Nanobody variants against the SEA domain of human transmembrane protease serine 11A

The nanobody covers a patch on the SEA domain of human transmembrane protease serine 11A where a helical face, bearing acidic, polar and aliphatic side chains, lies beside an arginine-containing loop. The structures and effects described here are predictions from a structural model, plausible but never checked by experiment.

Target sequence: KKEYYHGSFKILDPQINNNFGQSNTYQLKDLRETTENLVDEIFIDSAWKKNYIKNQVVRLTPEEDGVKVDVIMVFQFPSTEQRAVREKKIQSILNQKIRNLRALPINASSVQVNAMSS

Starting nanobody: QVQLVESGGGLVQAGGSLRLSCAASGFTVSSRGMAWFRRAPGKEREFVAAIFWPLGSTYYTDSVKGRFTISRDHAKNTVSLQMNSLRPEDTAVYYCARIRLTFITEGEENVAYWGQGTRVTVSA

Structure prediction before any mutation:
């Protein structure tokens, strides 16, 4: 059964105004693609690689010191009975992998994951 | 199909410069982690430099800091390594690599794809 989870987190960027100013269209595309690739790698390298299907970044929102990401992550599990436990595990996997990233500075305390209604 | 093809190697005298290029196909370099590694004669392959997403940091092994610059060209889908002030100990086969964005260490375990390598020889 496919289960959908909404995730959000903040990418830190002190120069956000410059990056979203004059040529933000191609920078947004590159940021979206890189973020999607990162989320893929996080779950493909996790214990849930066989359950992970895909993700899609659905929104990038400029904020004071960075960009808020909203992402939909798709998994496959035998049933939906344990969605609250899976929600916490997905958040834990994200927090653990994000804490030591060199590629993107992400605020690990900003990570939130919520199961979506089917 | 992912392919990485290096070019630009050759023979150069100490103090000279070379620019290596890596042409990528099957993916976009600007949305992936990219790196250069090298293998000196009789040694294991070692990390040289990495570049991530356009806002991301570049990283260099200590022995090349200030002398080597990693960069990429979005339009050509290439990654380059500008090598200045070359020394005989820089003699090696240089490899372009695609690395994981979750890259934490500088080891080969983070490499997803390798190029074939290009040889650089620095003479005294």
């Amino acid at each position: 059964k496919k289960e959908y989870y909404h995730g959000s987190f903040k990418i830190l960027d002190p120069q956000i105004n410059n990056n979203f100013g004059q040529s933000n269209t191609y920078q947004l595309k590159d940021l979206r693609e890189t973020t999607e690739n990162l989320v893929d790698e996080i779950f493909i390298d996790s214990a849930w690689k066989k359950n992970y299907i895909k993700n899609q970044v659905v929104r990038l929102t400029p904020e004071e010191d960075g960009v808020k990401v909203d992402v939909i992550m798709v998994f496959q599990f035998p049933s939906t009975e344990q969605r609250a436990v899976r929600e916490k595990k997905i958040q834990s996997i994200l927090n653990q992998k994000i804490r030591n990233l060199r590629a993107l500075p992400i605020n690990a305390s900003s990570v939130q994951v919520n199961a979506m209604s089917s | 199909q992912v392919q990485l093809v290096e070019s630009g190697g050759g023979l150069v005298q100490a103090g000279g410069s070379l620019r290596l290029s890596c042409a990528a196909s099957g993916f976009t370099v600007s949305s992936r982690g990219m790196a250069w590694f090298r293998r000196a004669p009789g040694k294991e392959r070692e990390f040289v430099a990495a570049i991530f997403w356009p806002l991301g940091s570049t990283y260099y092994t200590d022995s090349v800091k200030g002398r080597f610059t990693i960069s990429r060209d979005h339009a050509k889908n290439t990654v380059s390594l500008q090598m200045n002030s070359l020394r005989p100990e820089d003699t090696a086969v240089y490899y372009c690599a695609r690395i994981r964005l979750t890259f934490i260490t500088e080891g080969e375990e983070n490499v997803a794809y390798w190029g074939q390598g290009t040889r650089v020889t620095v003479s005294a």

Numbering is sequential along each chain and follows no antibody scheme. At the start, CDR1 meets the target's helix around Asn37, while CDR2 and CDR3 each reach both the helix and the loop around Arg102. Each step modifies the template, meaning the best design so far, and is compared with it.

Step 1 pairs W53S with L101S, and the template is predicted to remain by far the better binder. Binder Trp53 in CDR2 lies against target Asp30, Leu31, Thr34 and Leu104. Binder Leu101 in CDR3 nestles among target Thr34, Asn37, Leu38, Glu41 and Ala103. With serine at both positions, the nanobody cannot be placed reliably. Lost nonpolar surface is a likely cause, though neither substitution can be singled out.

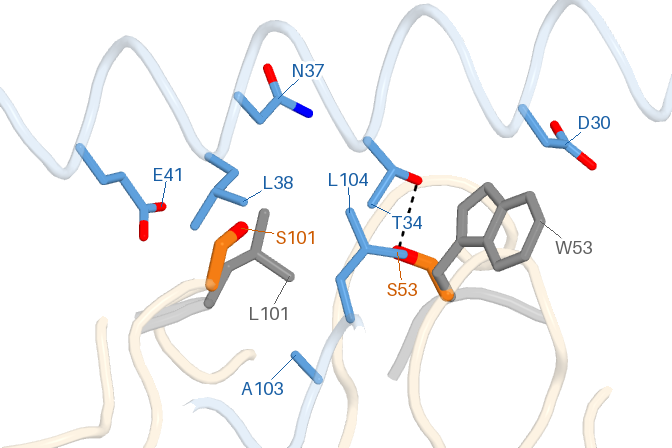
W53S and L101S near target Asp30, Thr34, Leu38 and Glu41, with old side chains gray, new ones orange and target residues blue. The close-ups each come from a single predicted structure, whose polar contacts are dashed; the discussion ignores those that don't recur across predictions.

If S30L, L55Q and L101K are introduced in step 2, predicted binding weakens sharply. Binder Ser30 and Leu55 only graze the target, so suspicion falls on L101K, which puts a charge where leucine meets target Leu38 and Ala103. The variant has no dependable binding geometry to confirm this, and the template stays.

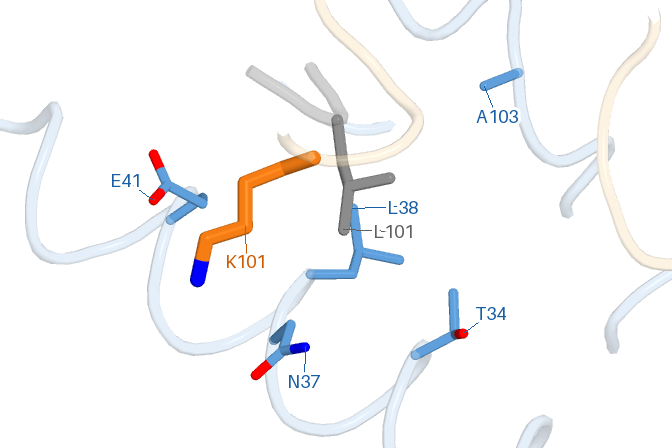
L101K with target Thr34, Asn37, Leu38, Glu41 and Ala103.

The W53G and F103A mutant of step 3 is expected to bind far more avidly than the template, and replaces it. Binder Gly53 gives up the tryptophan's packing and its hydrogen bonds to target Asp30 and Thr34. Binder Ala103 only brushes target Arg102, on which the phenylalanine rested, and binder Tyr59 and Ile104 lose their hydrogen bonds to that arginine. In return, binder Pro54 settles on target Asp30 and binder Arg100 on target Glu41. These contacts hardly explain so large a gain. Shedding bulk at one or both positions may let the binder's loops seat better.

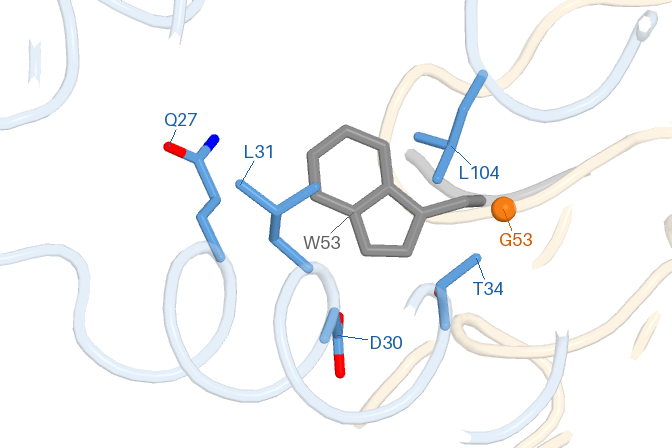
W53G with target Gln27, Asp30, Leu31, Thr34 and Leu104.

If S30R, L101I and T102L go ahead in step 4, the template is predicted to stay the better binder. Binder Arg30 forms a salt bridge with target Asp30, and binder Leu102 reaches target Leu38, Glu41, Ile42 and Lys97. However, binder Ile101 misses target Ala103, and binder Phe52 and Leu55 lose their packing against target Arg102 and Pro105, respectively. The new contacts may come at the expense of the hold on the target's loop.

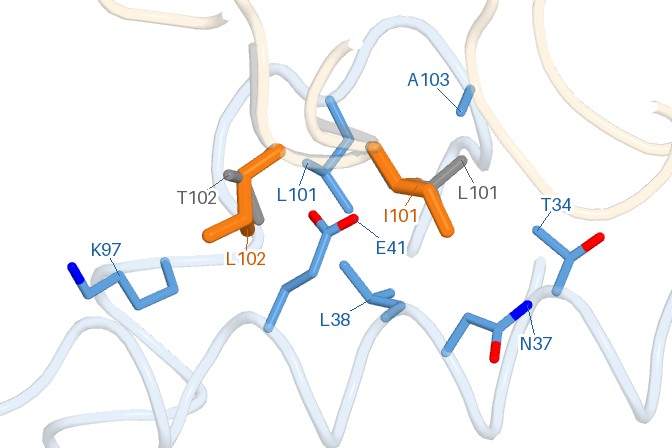
L101I and T102L with target Thr34, Leu38, Glu41, Lys97 and Ala103.

With S31I, S57I and I104T in step 5, modelled binding improves slightly, and all three join the template. Binder Ile31 trades the serine's hydrogen bonds to target Asn37 for packing against Asp30 and a backbone hydrogen bond to Thr34. Binder Ile57 finds a nonpolar partner in target Pro105. Binder Thr104 lies against target Asn100 and Leu101, and both its backbone and binder Tyr59 now hydrogen-bond to target Arg102. Any of these changes could supply the small gain.

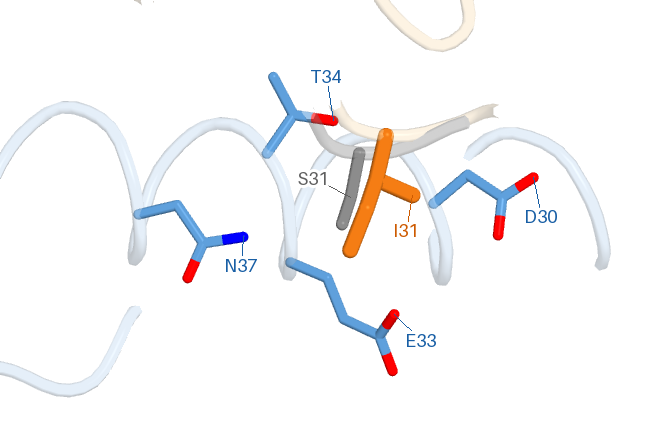
S31I with target Asp30, Glu33, Thr34 and Asn37.

In step 6, the R100S, A103V and T105W mutant is predicted to bind far less avidly than the template. Binder Ser100 hydrogen-bonds to target Glu41, but the backbone of binder Thr102 loses its own bond to that glutamate, and a positive charge near target Asp45 disappears. Binder Val103 keeps the alanine's backbone pairing with target Arg102 and adds packing, while binder Trp105 hardly engages. Disturbance around Glu41 or renewed bulk at binder position 103 could be responsible.

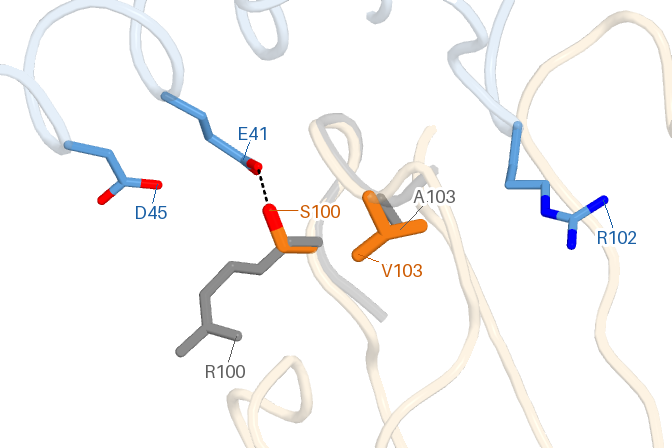
R100S and A103V with target Glu41, Asp45 and Arg102.

Step 7 makes I31T and R32Y, and the result is predicted to match the template, which is kept. Binder Thr31 preserves the isoleucine's contacts and adds packing against target Thr34. Binder Tyr32 exchanges the arginine's salt bridge to target Glu41 for a hydrogen bond to Asn37. Gains on the helix may offset the lost bridge and a looser fit to target Arg102 and Pro105.

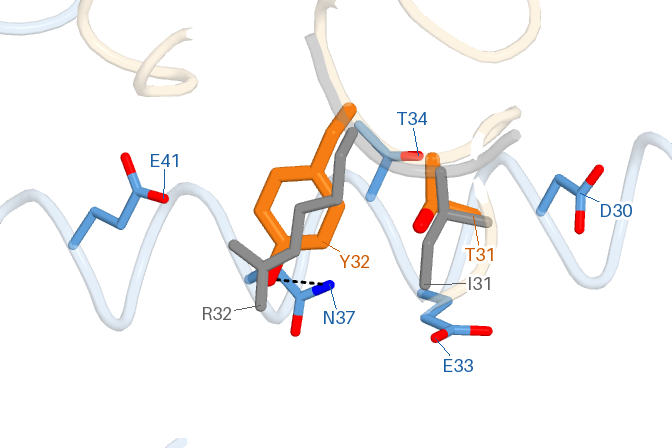
I31T and R32Y with target Asp30, Glu33, Thr34, Asn37 and Glu41.

If Y59R is introduced in step 8, computed binding stays about the same, and the tyrosine is retained. Binder Arg59 still lies against target Arg102, but lacks the tyrosine's hydrogen bond to its backbone and brings like charges together. The site appears tolerant of both drawbacks.

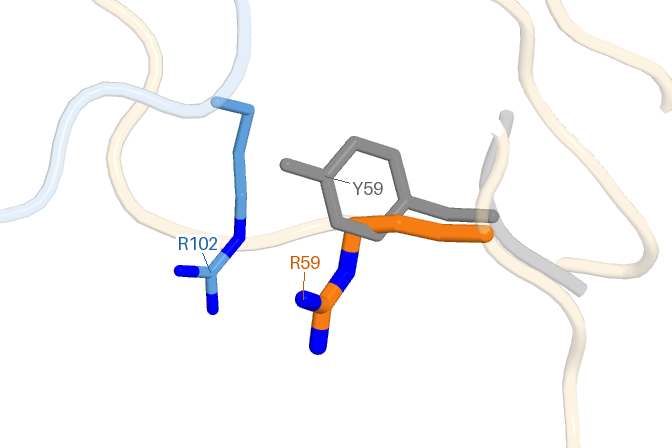
Y59R beside target Arg102.

The R100K mutant of step 9 is expected to bind much as the template does, and is not carried forward. Binder Arg100 only skims target Glu41 and Asp45, and lysine sits just as loosely by Glu41. Keeping the charge may be enough here, even though binder Ile57 slips off target Pro105.

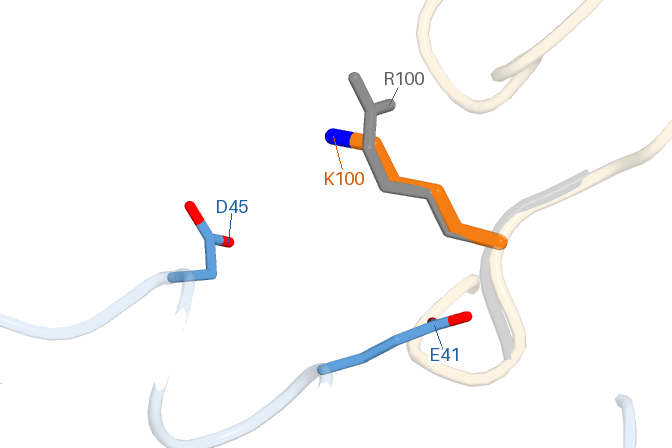
R100K with target Glu41 and Asp45.

If I31T and T105R go ahead in step 10, the template is matched in predicted binding and remains in place. Binder Thr31 again fits against target Asp30, Glu33 and Thr34, plausibly because it shares isoleucine's branched shape. Binder Arg105, like the threonine it replaces, has only glancing contact with target Arg102.

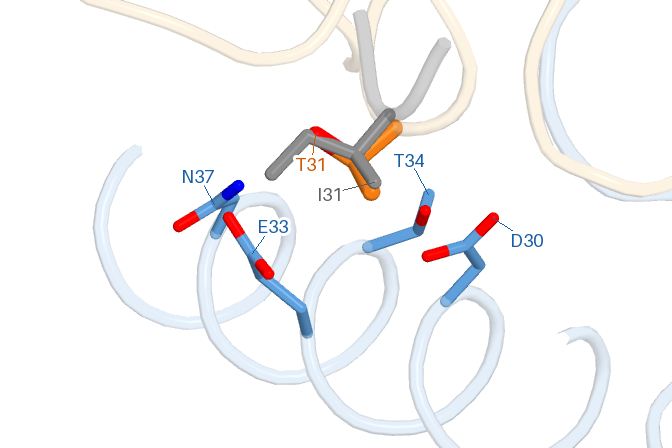
I31T with target Asp30, Glu33, Thr34 and Asn37.

Introducing E106F in step 11 slightly improves predicted binding, and this variant becomes the template. Binder Glu106 in CDR3 both leans on target Arg102 and forms a salt bridge with it, whereas phenylalanine keeps only the packing. An aromatic ring can sit favorably against arginine and costs less to remove from water than a carboxylate, which may make up for the bridge.

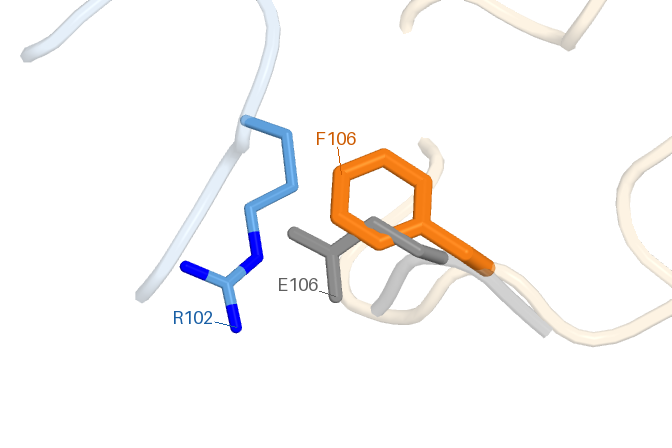
E106F beside target Arg102.

Step 12 repeats R100K on this template, and the mutant is expected to bind about as avidly as its parent. Binder Lys100 now forms a salt bridge with target Asp45, which the arginine only approaches. The bridge brings no evident benefit, perhaps because water competes for both charges, and arginine stays.

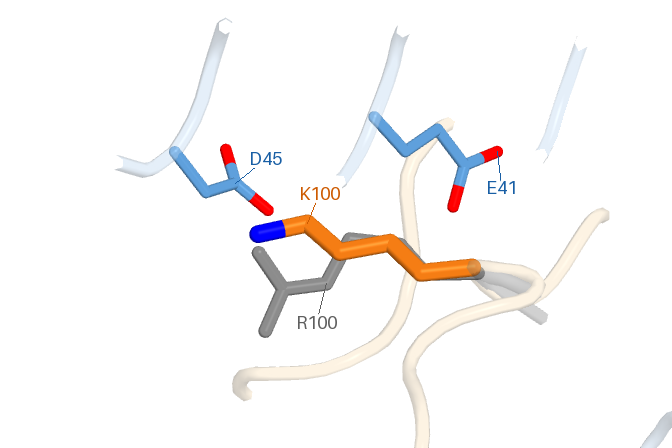
R100K near target Glu41 and Asp45.

Step 13 combines I31T, R32Y and N110D, and the template is predicted to be the better binder. Binder Thr31 now hydrogen-bonds to target Asn37 in place of Thr34, and binder Tyr32 lacks the salt bridge to target Glu41. Binder position 110 makes no lasting contact with either side chain. Since the CDR1 pair is neutral in step 7, the loss may reflect added negative charge facing an acidic target, or the presence of binder Phe106. The contacts do not settle it.

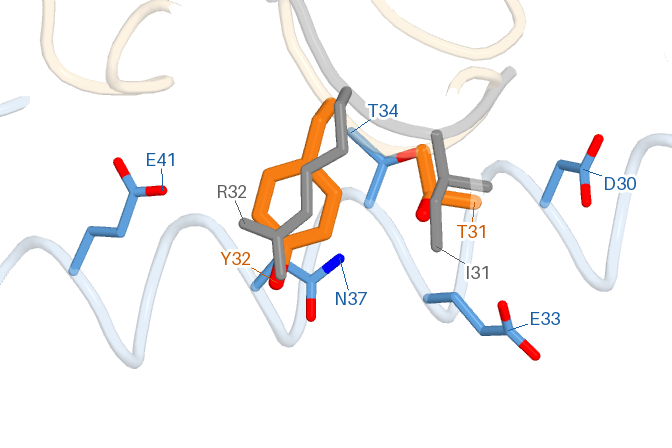
I31T and R32Y near target Asp30, Glu33, Thr34, Asn37 and Glu41.

If L101R alone is introduced in step 14, modelled binding weakens greatly, and the template stands. The leucine's fit among target Thr34, Asn37, Leu38, Glu41 and Ala103 gives way to a complex too uncertain to interpret. Despite the nearby glutamate, this site seems to need a compact nonpolar side chain, in keeping with steps 1 and 2.

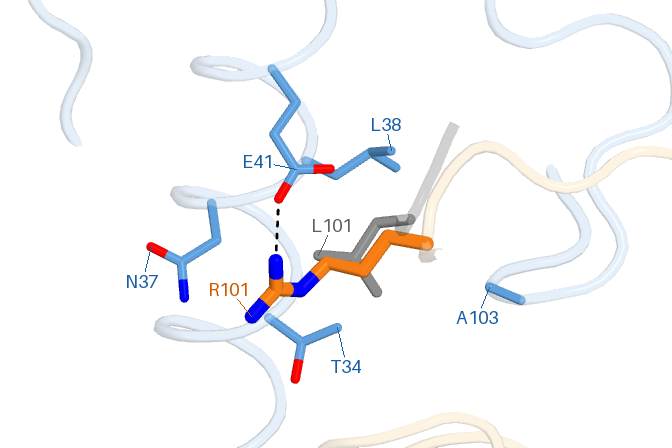
L101R with target Thr34, Asn37, Leu38, Glu41 and Ala103.

The best design overall is that of step 11, which carries S31I, W53G, S57I, F103A, I104T and E106F. It is predicted to bind far better than the start, with a confidently modelled interface.

Final sequence: QVQLVESGGGLVQAGGSLRLSCAASGFTVSIRGMAWFRRAPGKEREFVAAIFGPLGITYYTDSVKGRFTISRDHAKNTVSLQMNSLRPEDTAVYYCARIRLTATTFGEENVAYWGQGTRVTVSA

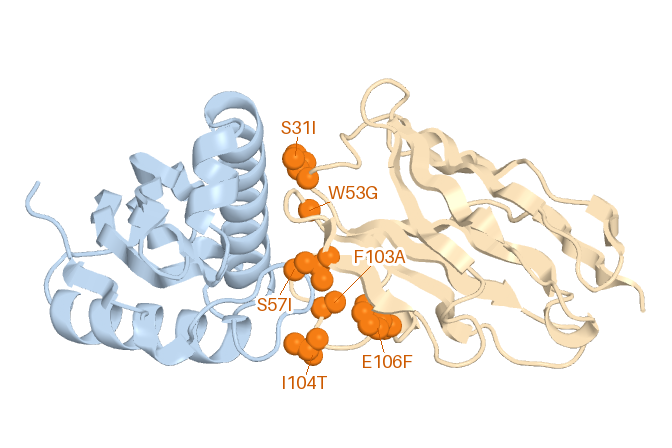
The whole final complex, with the target pale blue, the binder pale orange and side chains that differ from the start as orange spheres.

Against this target, the predictions favor leucine at binder position 101, between the helix and the target's Ala103, with the backbone of binder residues 101 and 102 hydrogen-bonded to target Glu41. They favor small residues at binder positions 53 and 103, tested as a pair. Binder Ile31, Arg32 and Pro54 cover more of the helix, and threonine also serves at 31. On the target's loop, the favored arrangement surrounds Arg102 with binder aromatics Phe52, Tyr59 and Phe106 and backbone hydrogen bonds from binder Ala103 and Thr104, while aliphatic binder residues 55 and 57 meet target Leu104 and Pro105. Arginine and lysine do equally well at binder position 100.

The predictions argue most clearly against arginine at binder position 101. From combined substitutions only, they also discourage serine or lysine there, loss of the positive charge at 100, and large aromatics at both 53 and 103. An added salt bridge is no assurance of better predicted binding on this surface.